The starting design is a 72-residue minibinder that lays its first strand along a strand of the target, a haemin-degrading HemS/ChuX domain-containing protein from Bacteroidota. The structures described here are computed, as is the direction of every change in binding, and none is confirmed by measurement.

Target: MNAVAESKASTLRAAWEGLKKSKPTLRIRDCAQELGVSEAELLATTVGDYSTKLEGDWTKLVERLPELGRVMSLTRNEGCVLEHKGPFQKIEIMGPPTHRMATVIGPIETRVFFSAWKFGFAVRLQTPHGLQQSIQIFDEAGNAVTKIF

Starting design: DDDDDNFIGVAFPSERAARNIAAVVQQLFGGKVDVRVHFSPYSGGWAFAFKTEDAEVKREILRLAMRAAREQ

This is the structural model for those sequences.
């Protein structure tokens, strides 16, 4: 274990918690920007608390998304944020390992390029308004690619 | 089944921006589209959301909305 990395994570989490108190309207992406870190780095500070780091084959994760039923799928595309409501239905995995992709057809219609999927988290955050559950996927720079709520 | 199924949202930084594109889309595709504007707690922005049964209308609306969002 890297003690410096662990101390750094605790310090980052404390800074984020302080920022949430002083600027409660900021979203995690804005907080990351203010703190000079990636969004994935901030979310990672919650692993072991209310988040679990996802490991393994992303194609297996995507193939199981229909099991979630009705969701809200948020995706960033060409500088825009897209939101699709409904179930994942037909999913086809294709392409060579270096350009592996999925085509999703149904109420949620999108393409997934797995080369952009580097970090993932399952989030189960208890709030005054109820349990908020999500799967959040980030690219190599730690920027959000997709979130499924 | 569900009224919210097949809605696609595009996030904008302001309510005005979202309502502007909603008005354009309503004017161009009125009888073929359901249009909504709401704040999205997921993105933290204002979503222009739409639902249509016409695949070509869907592609055109996405083109317009994504272009408008990039120009913000």
């Amino acid at each position: 274990m890297n003690a410096v990395a662990e101390s750094k994570a605790s310090t980052l989490r404390a800074a984020w918690e302080g920022l949430k108190k002083s600027k409660p309207t900021l979203r995690i992406r804005d907080c990351a920007q203010e703190l000079g870190v990636s969004e994935a780095e901030l979310l990672a500070t919650t692993v072991g608390d209310y988040s679990t780091k996802l490991e393994g084959d992303w194609t297996k994760l995507v193939e199981r998304l229909p099991e979630l039923g009705r969701v809200m799928s948020l995706t960033r595309n060409e500088g825009c944020v897209l939101e699709h409501k409904g179930p994942f239905q037909k999913i086809e995995i294709m392409g060579p390992p270096t350009h592996r992709m999925a085509t999703v057809i149904g109420p949620i219609e999108t393409r997934v390029f797995f080369s952009a999927w580097k970090f993932g988290f399952a989030v189960r955050l208890q709030t005054p308004h109820g349990l908020q559950q999500s799967i959040q996927i980030f690219d190599e720079a730690g920027n959000a690619v997709t979130k499924i709520f | 089944d569900d009224d919210d199924d097949n809605f696609i949202g595009v996030a904008f930084p302001s309510e005005r921006a979202a309502r502007n594109i909603a008005a354009v889309v309503q004017q161009l595709f009125g009888g073929k589209v359901d249009v909504r504007v709401h704040f999205s707690p997921y993105s933290g922005g204002w979503a222009f959301a739409f639902k249509t049964e016409d695949a070509e209308v869907k592609r055109e609306i996405l083109r317009l909305a994504m272009r408008a969002a990039r120009e913000q």

Binder residues 6 to 11 pair through backbone hydrogen bonds with the target's V81, E83 and K85. Aspartates at the binder's N-terminus meet the target's R70, while the loop after strand 2 and the second helix add side-chain contacts. This design is our first baseline.

We begin with D5Y, replacing an aspartate that forms a salt bridge with the target's R70. Predicted recognition of the target is far poorer than in the baseline. The complex cannot be placed reliably, so new contacts are unknown, but tyrosine lacks the charge that presumably holds this loop against the arginine.

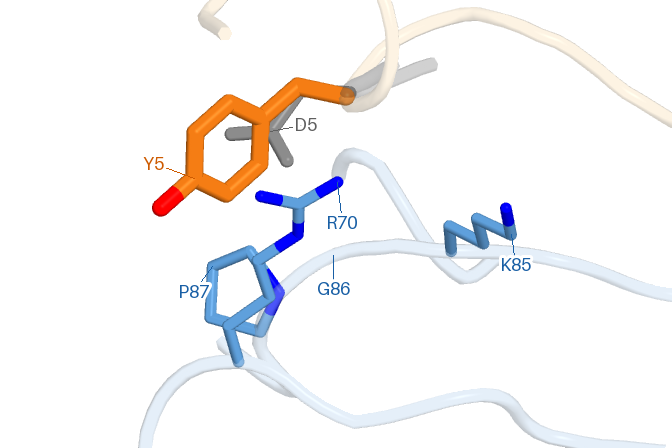
D5Y near the target's R70, K85, G86 and P87, with the old side chain gray, the new one orange and target residues blue. Each close-up shows one of several predicted models, with close polar atoms joined by dashes; the discussion ignores those that don't recur across predictions.

Y42M changes a loop tyrosine that rests against the target's M72 and F149. The computed outcome is strongly negative for binding, and no dependable arrangement emerges. Methionine is hydrophobic, but its flexible chain may be a poor substitute for a broad, flat ring.

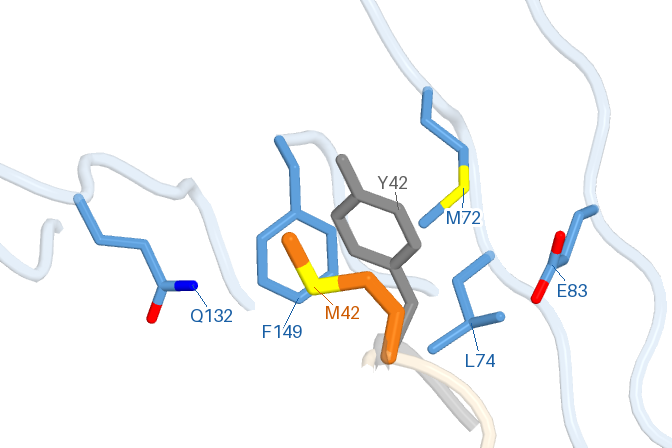
Y42M with the target's M72, L74, E83 and F149.

Y42K puts lysine at that same contact with M72 and F149. It brings a large predicted loss of affinity and leaves the docking uncertain. The two replacements differ in charge but both lack a ring, which suggests that this patch prefers aromatic packing.

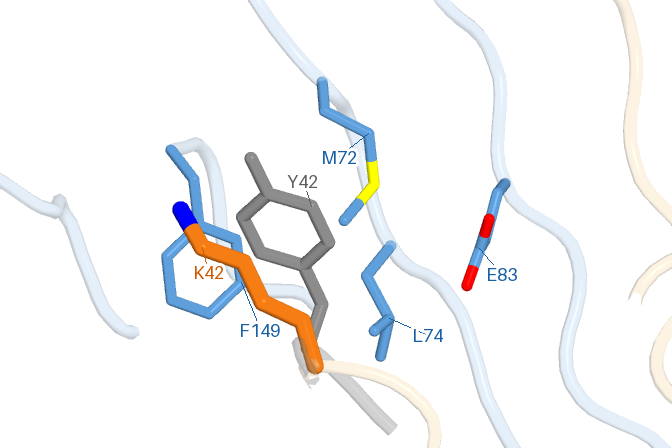
Y42K beside the target's M72, L74, E83 and F149.

Next door, S43T alters a serine hydrogen-bonded to the target's E83. Given this mutation, the binder is predicted to bind worse, and its position is unresolved. Threonine keeps the hydroxyl, so perhaps the added methyl crowds the loop or turns that hydroxyl away.

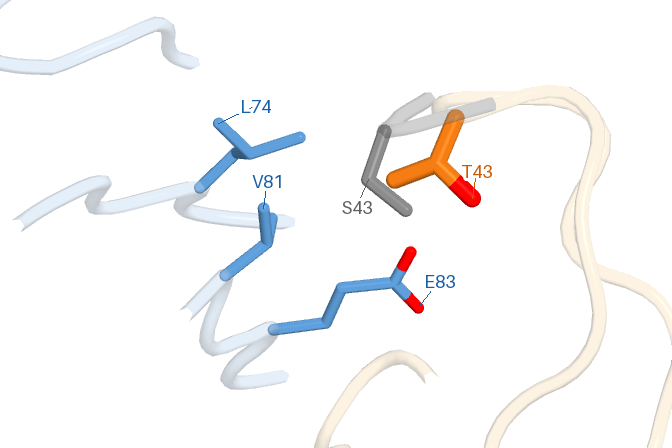
S43T among the target's L74, V81 and E83.

I8L and M66F come together: the strand isoleucine lies on the target's H84, and the helix methionine on its C80 and L82. This candidate is predicted to be a much weaker binder than the baseline. No trustworthy complex results. Both side chains stay hydrophobic, so shape may be the trouble, though we cannot say at which site.

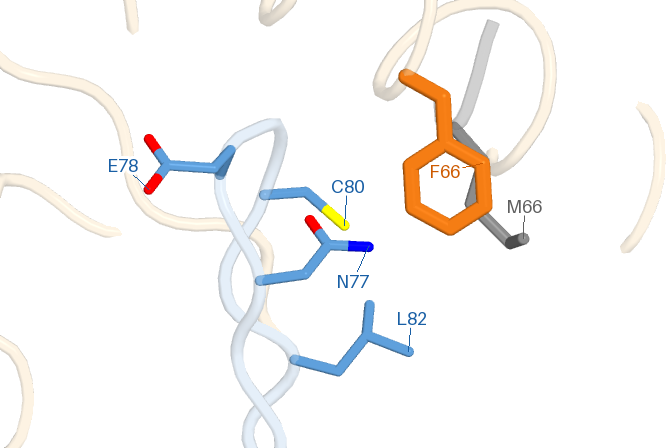
M66F with the target's N77, E78, C80 and L82.

G9F adds a ring where glycine makes a backbone hydrogen bond to the target's E83. Modelled recognition falls far below the baseline's, with no settled binding mode. There may be no room for so large a side chain where the strands pair.

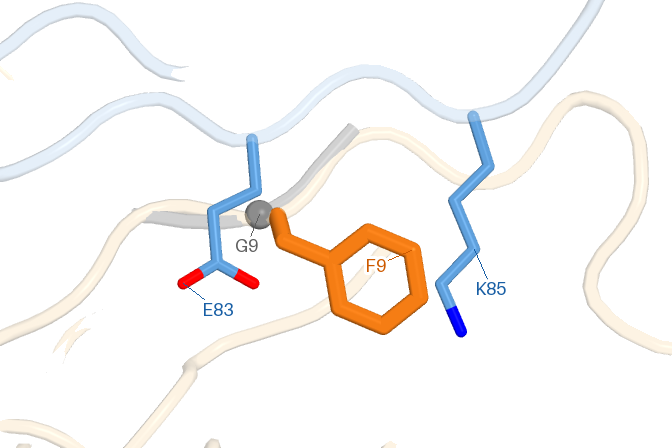
G9F next to the target's E83 and K85.

A11G trims an alanine that both hydrogen-bonds to the backbone of the target's V81 and packs against that residue. Against the baseline, the computed outcome is negative for binding, and the placement is doubtful. Glycine removes the methyl and probably loosens the end of the strand.

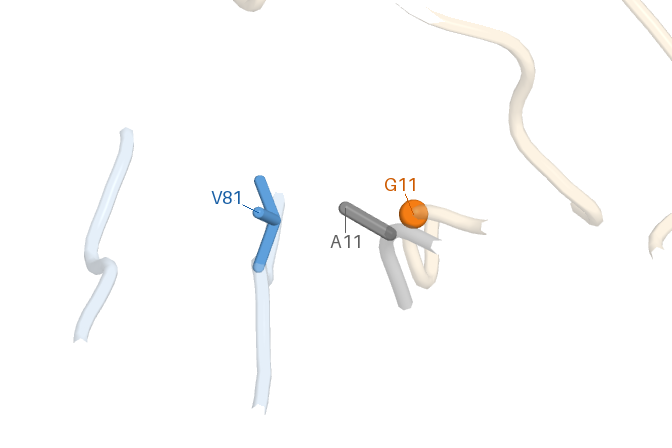
A11G opposite the target's V81.

R70Y replaces the binder's own R70, on helix 2, which forms a salt bridge with the target's E78. Predicted affinity drops sharply. The model offers no firm geometry, but losing the charge pair is a plausible cause.

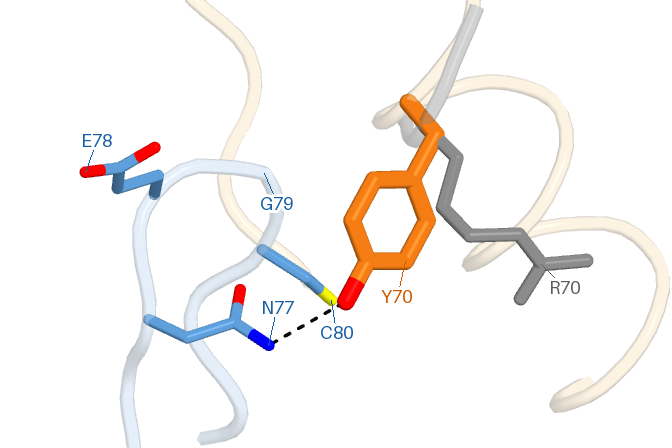
The binder's R70Y beside the target's N77, E78, G79 and C80.

The next candidate combines D4N, at another salt bridge to the target's R70, with F39M, at a residue that only grazes the target's R27. With both, the binder is predicted to bind worse, and it finds no convincing fit. Neutralizing the aspartate could explain this, but so could disturbing strand 2.

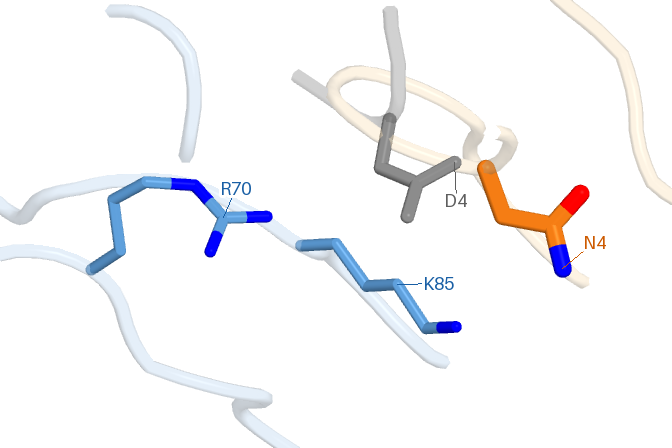
D4N near the target's R70 and K85.

I8G strips away the side chain lying on the target's H84. The variant is predicted to be a far weaker binder, with its orientation left open. Isoleucine favors strand geometry as well as covering the histidine, and glycine likely sacrifices both benefits.

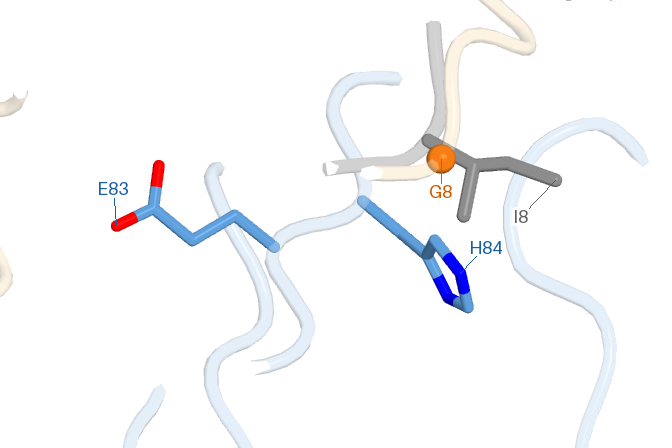
I8G across from the target's E83 and H84.

V10Q changes the valine that nestles against the target's L82. Computed recognition is again much poorer than the baseline's, and the interface is ill defined. A longer, polar side chain probably suits that leucine badly. The starting design remains the baseline.

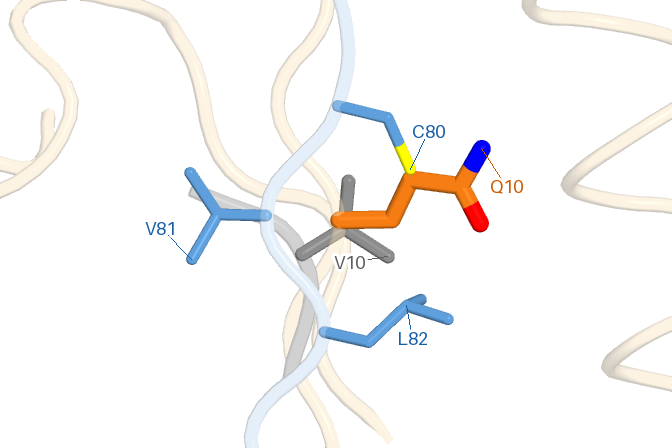
V10Q with the target's C80, V81 and L82.

F7E and F12Q replace two phenylalanines: F7 meets the target's K85 through its backbone, and F12 has no lasting target contact. The computed outcome is positive for binding, and the pair becomes the baseline. E7 keeps the backbone bond and adds a salt bridge to K85, while Q12 stays clear of the target. The new charge pair is an attractive explanation, although the mutations are not separated and the binder's R36 now sits near the like-charged K85.

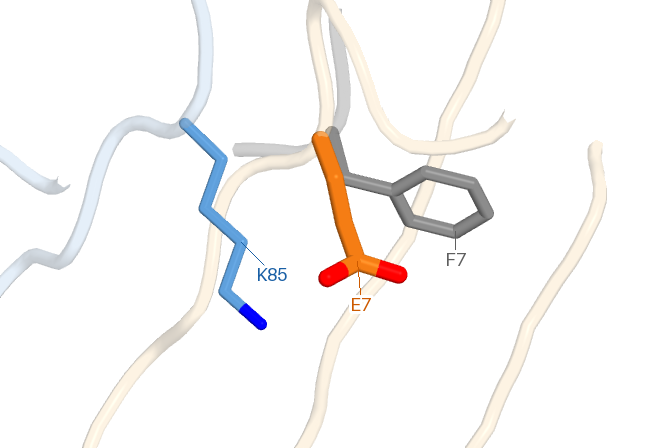
F7E alongside the target's K85.

M66L changes a methionine that, in this baseline, touches the target's E78, C80 and L82. The result is a predicted loss of affinity, so methionine stays. Leucine retains only C80, and the binder's R70 stops packing against that cysteine. Methionine's longer, unbranched chain seems better able to span the patch.

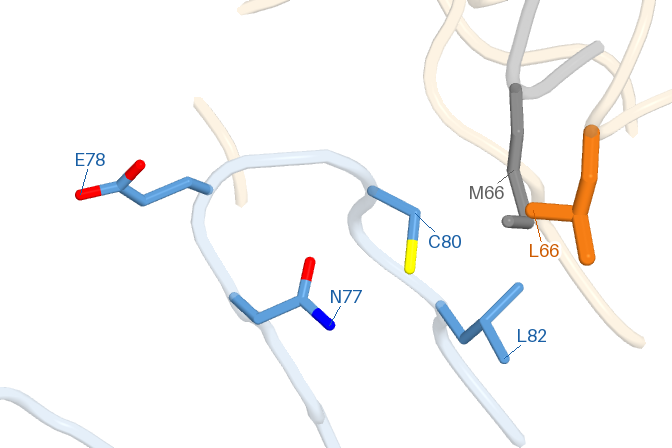
M66L against the target's N77, E78, C80 and L82.

A47M lengthens a strand 3 alanine that makes no consistent contact with the target. Given methionine here, the binder is predicted to bind better, and this is the new baseline. M47 reaches the target's E83, apparently covering surface that alanine is too short to touch.

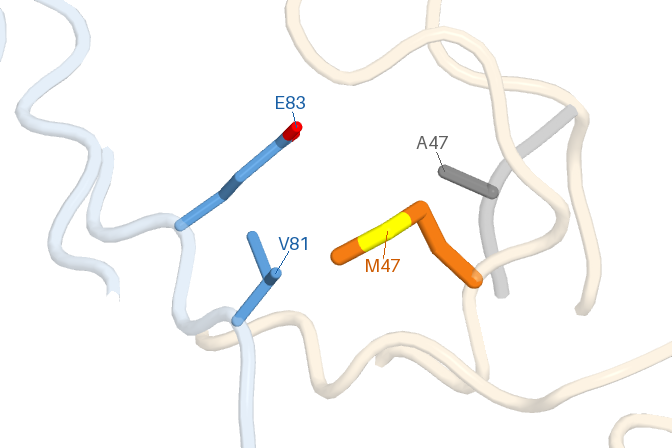
A47M near the target's V81 and E83.

N6G removes a side chain resting on the target's P107, at a residue whose backbone bonds to the target's K85. The variant is predicted to be a stronger binder and is carried forward. The backbone bond survives, the P107 contact goes, and the binder's D5 now packs against the target's G86, while D1 loses a backbone hydrogen bond to the target's R70. Glycine's flexibility may let the acidic loop settle differently at the entrance to the strand.

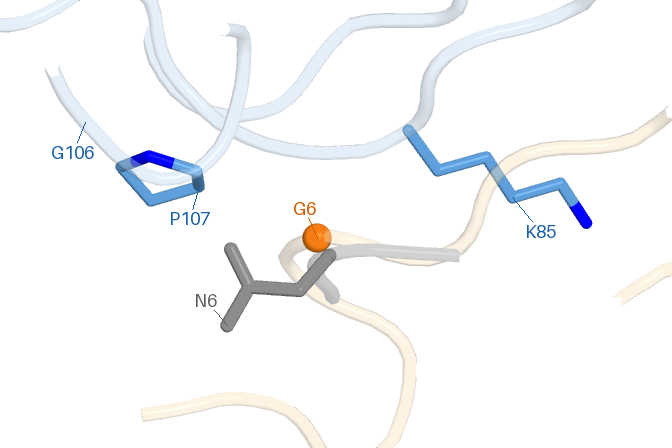
N6G with the target's K85, G106 and P107.

D1N and G45L change two residues that have no persistent target contact in this baseline. Predicted recognition improves, and both are kept. N1 makes a backbone hydrogen bond to the target's R70, and L45 lies against its V81. Leucine on valine is a natural hydrophobic match, but either mutation could account for the gain.

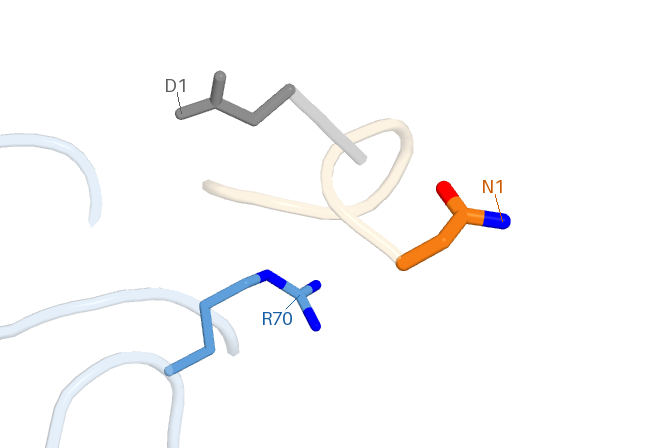
D1N near the target's R70, with the old binder laid onto the new pose.

I8T and P41E alter the isoleucine on the target's H84 and a proline whose backbone hydrogen-bonds to the target's R27. The computed effect on binding is negative, and neither is kept. Both contacts persist, but the binder's D2 loses its salt bridge to the target's R70. Thinner packing from threonine or a looser loop without proline might contribute, though the local contacts do not explain that distant loss.

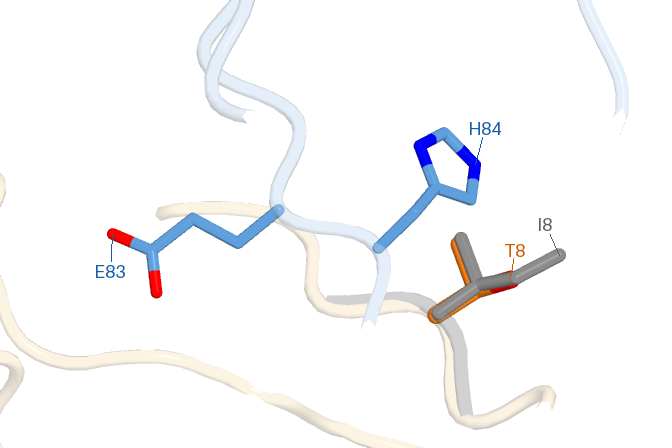
I8T beside the target's E83 and H84.

The best design overall carries D1N, N6G, F7E, F12Q, G45L and A47M. It is predicted to bind far better than the start, with a confidently modelled interface.

Final design: NDDDDGEIGVAQPSERAARNIAAVVQQLFGGKVDVRVHFSPYSGLWMFAFKTEDAEVKREILRLAMRAAREQ

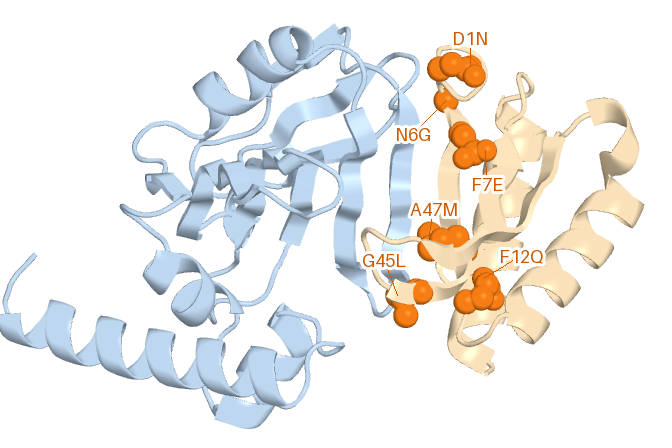
The final complex, with the target pale blue, the binder pale orange and side chains that differ from the start as orange spheres.

For this target, the predictions favor a binder strand paired along the target's V81 to K85, with glycine at binder positions 6 and 9, isoleucine at 8 over H84, valine at 10 on L82 and alanine at 11 on V81. Around it they favor matched charges: aspartates at 2, 4 and 5 for the target's R70, glutamate at 7 for K85, and the binder's R70 for E78. The binder's K58 also pairs with E109, though it is never varied.

The preferred packing comes from tyrosine at 42 on the target's M72 and F149 and methionine at 66 across its C80 and L82. Serine at 43 and methionine at 47 meet E83, and leucine at 45, tried only in a pair, covers V81. The predictions argue against removing the salt bridges at binder positions 5 and 70, giving up the ring at 42, adding bulk at 9 or 43, putting glycine at 8 or 11, placing a long polar side chain at 10, or shortening the reach of 66.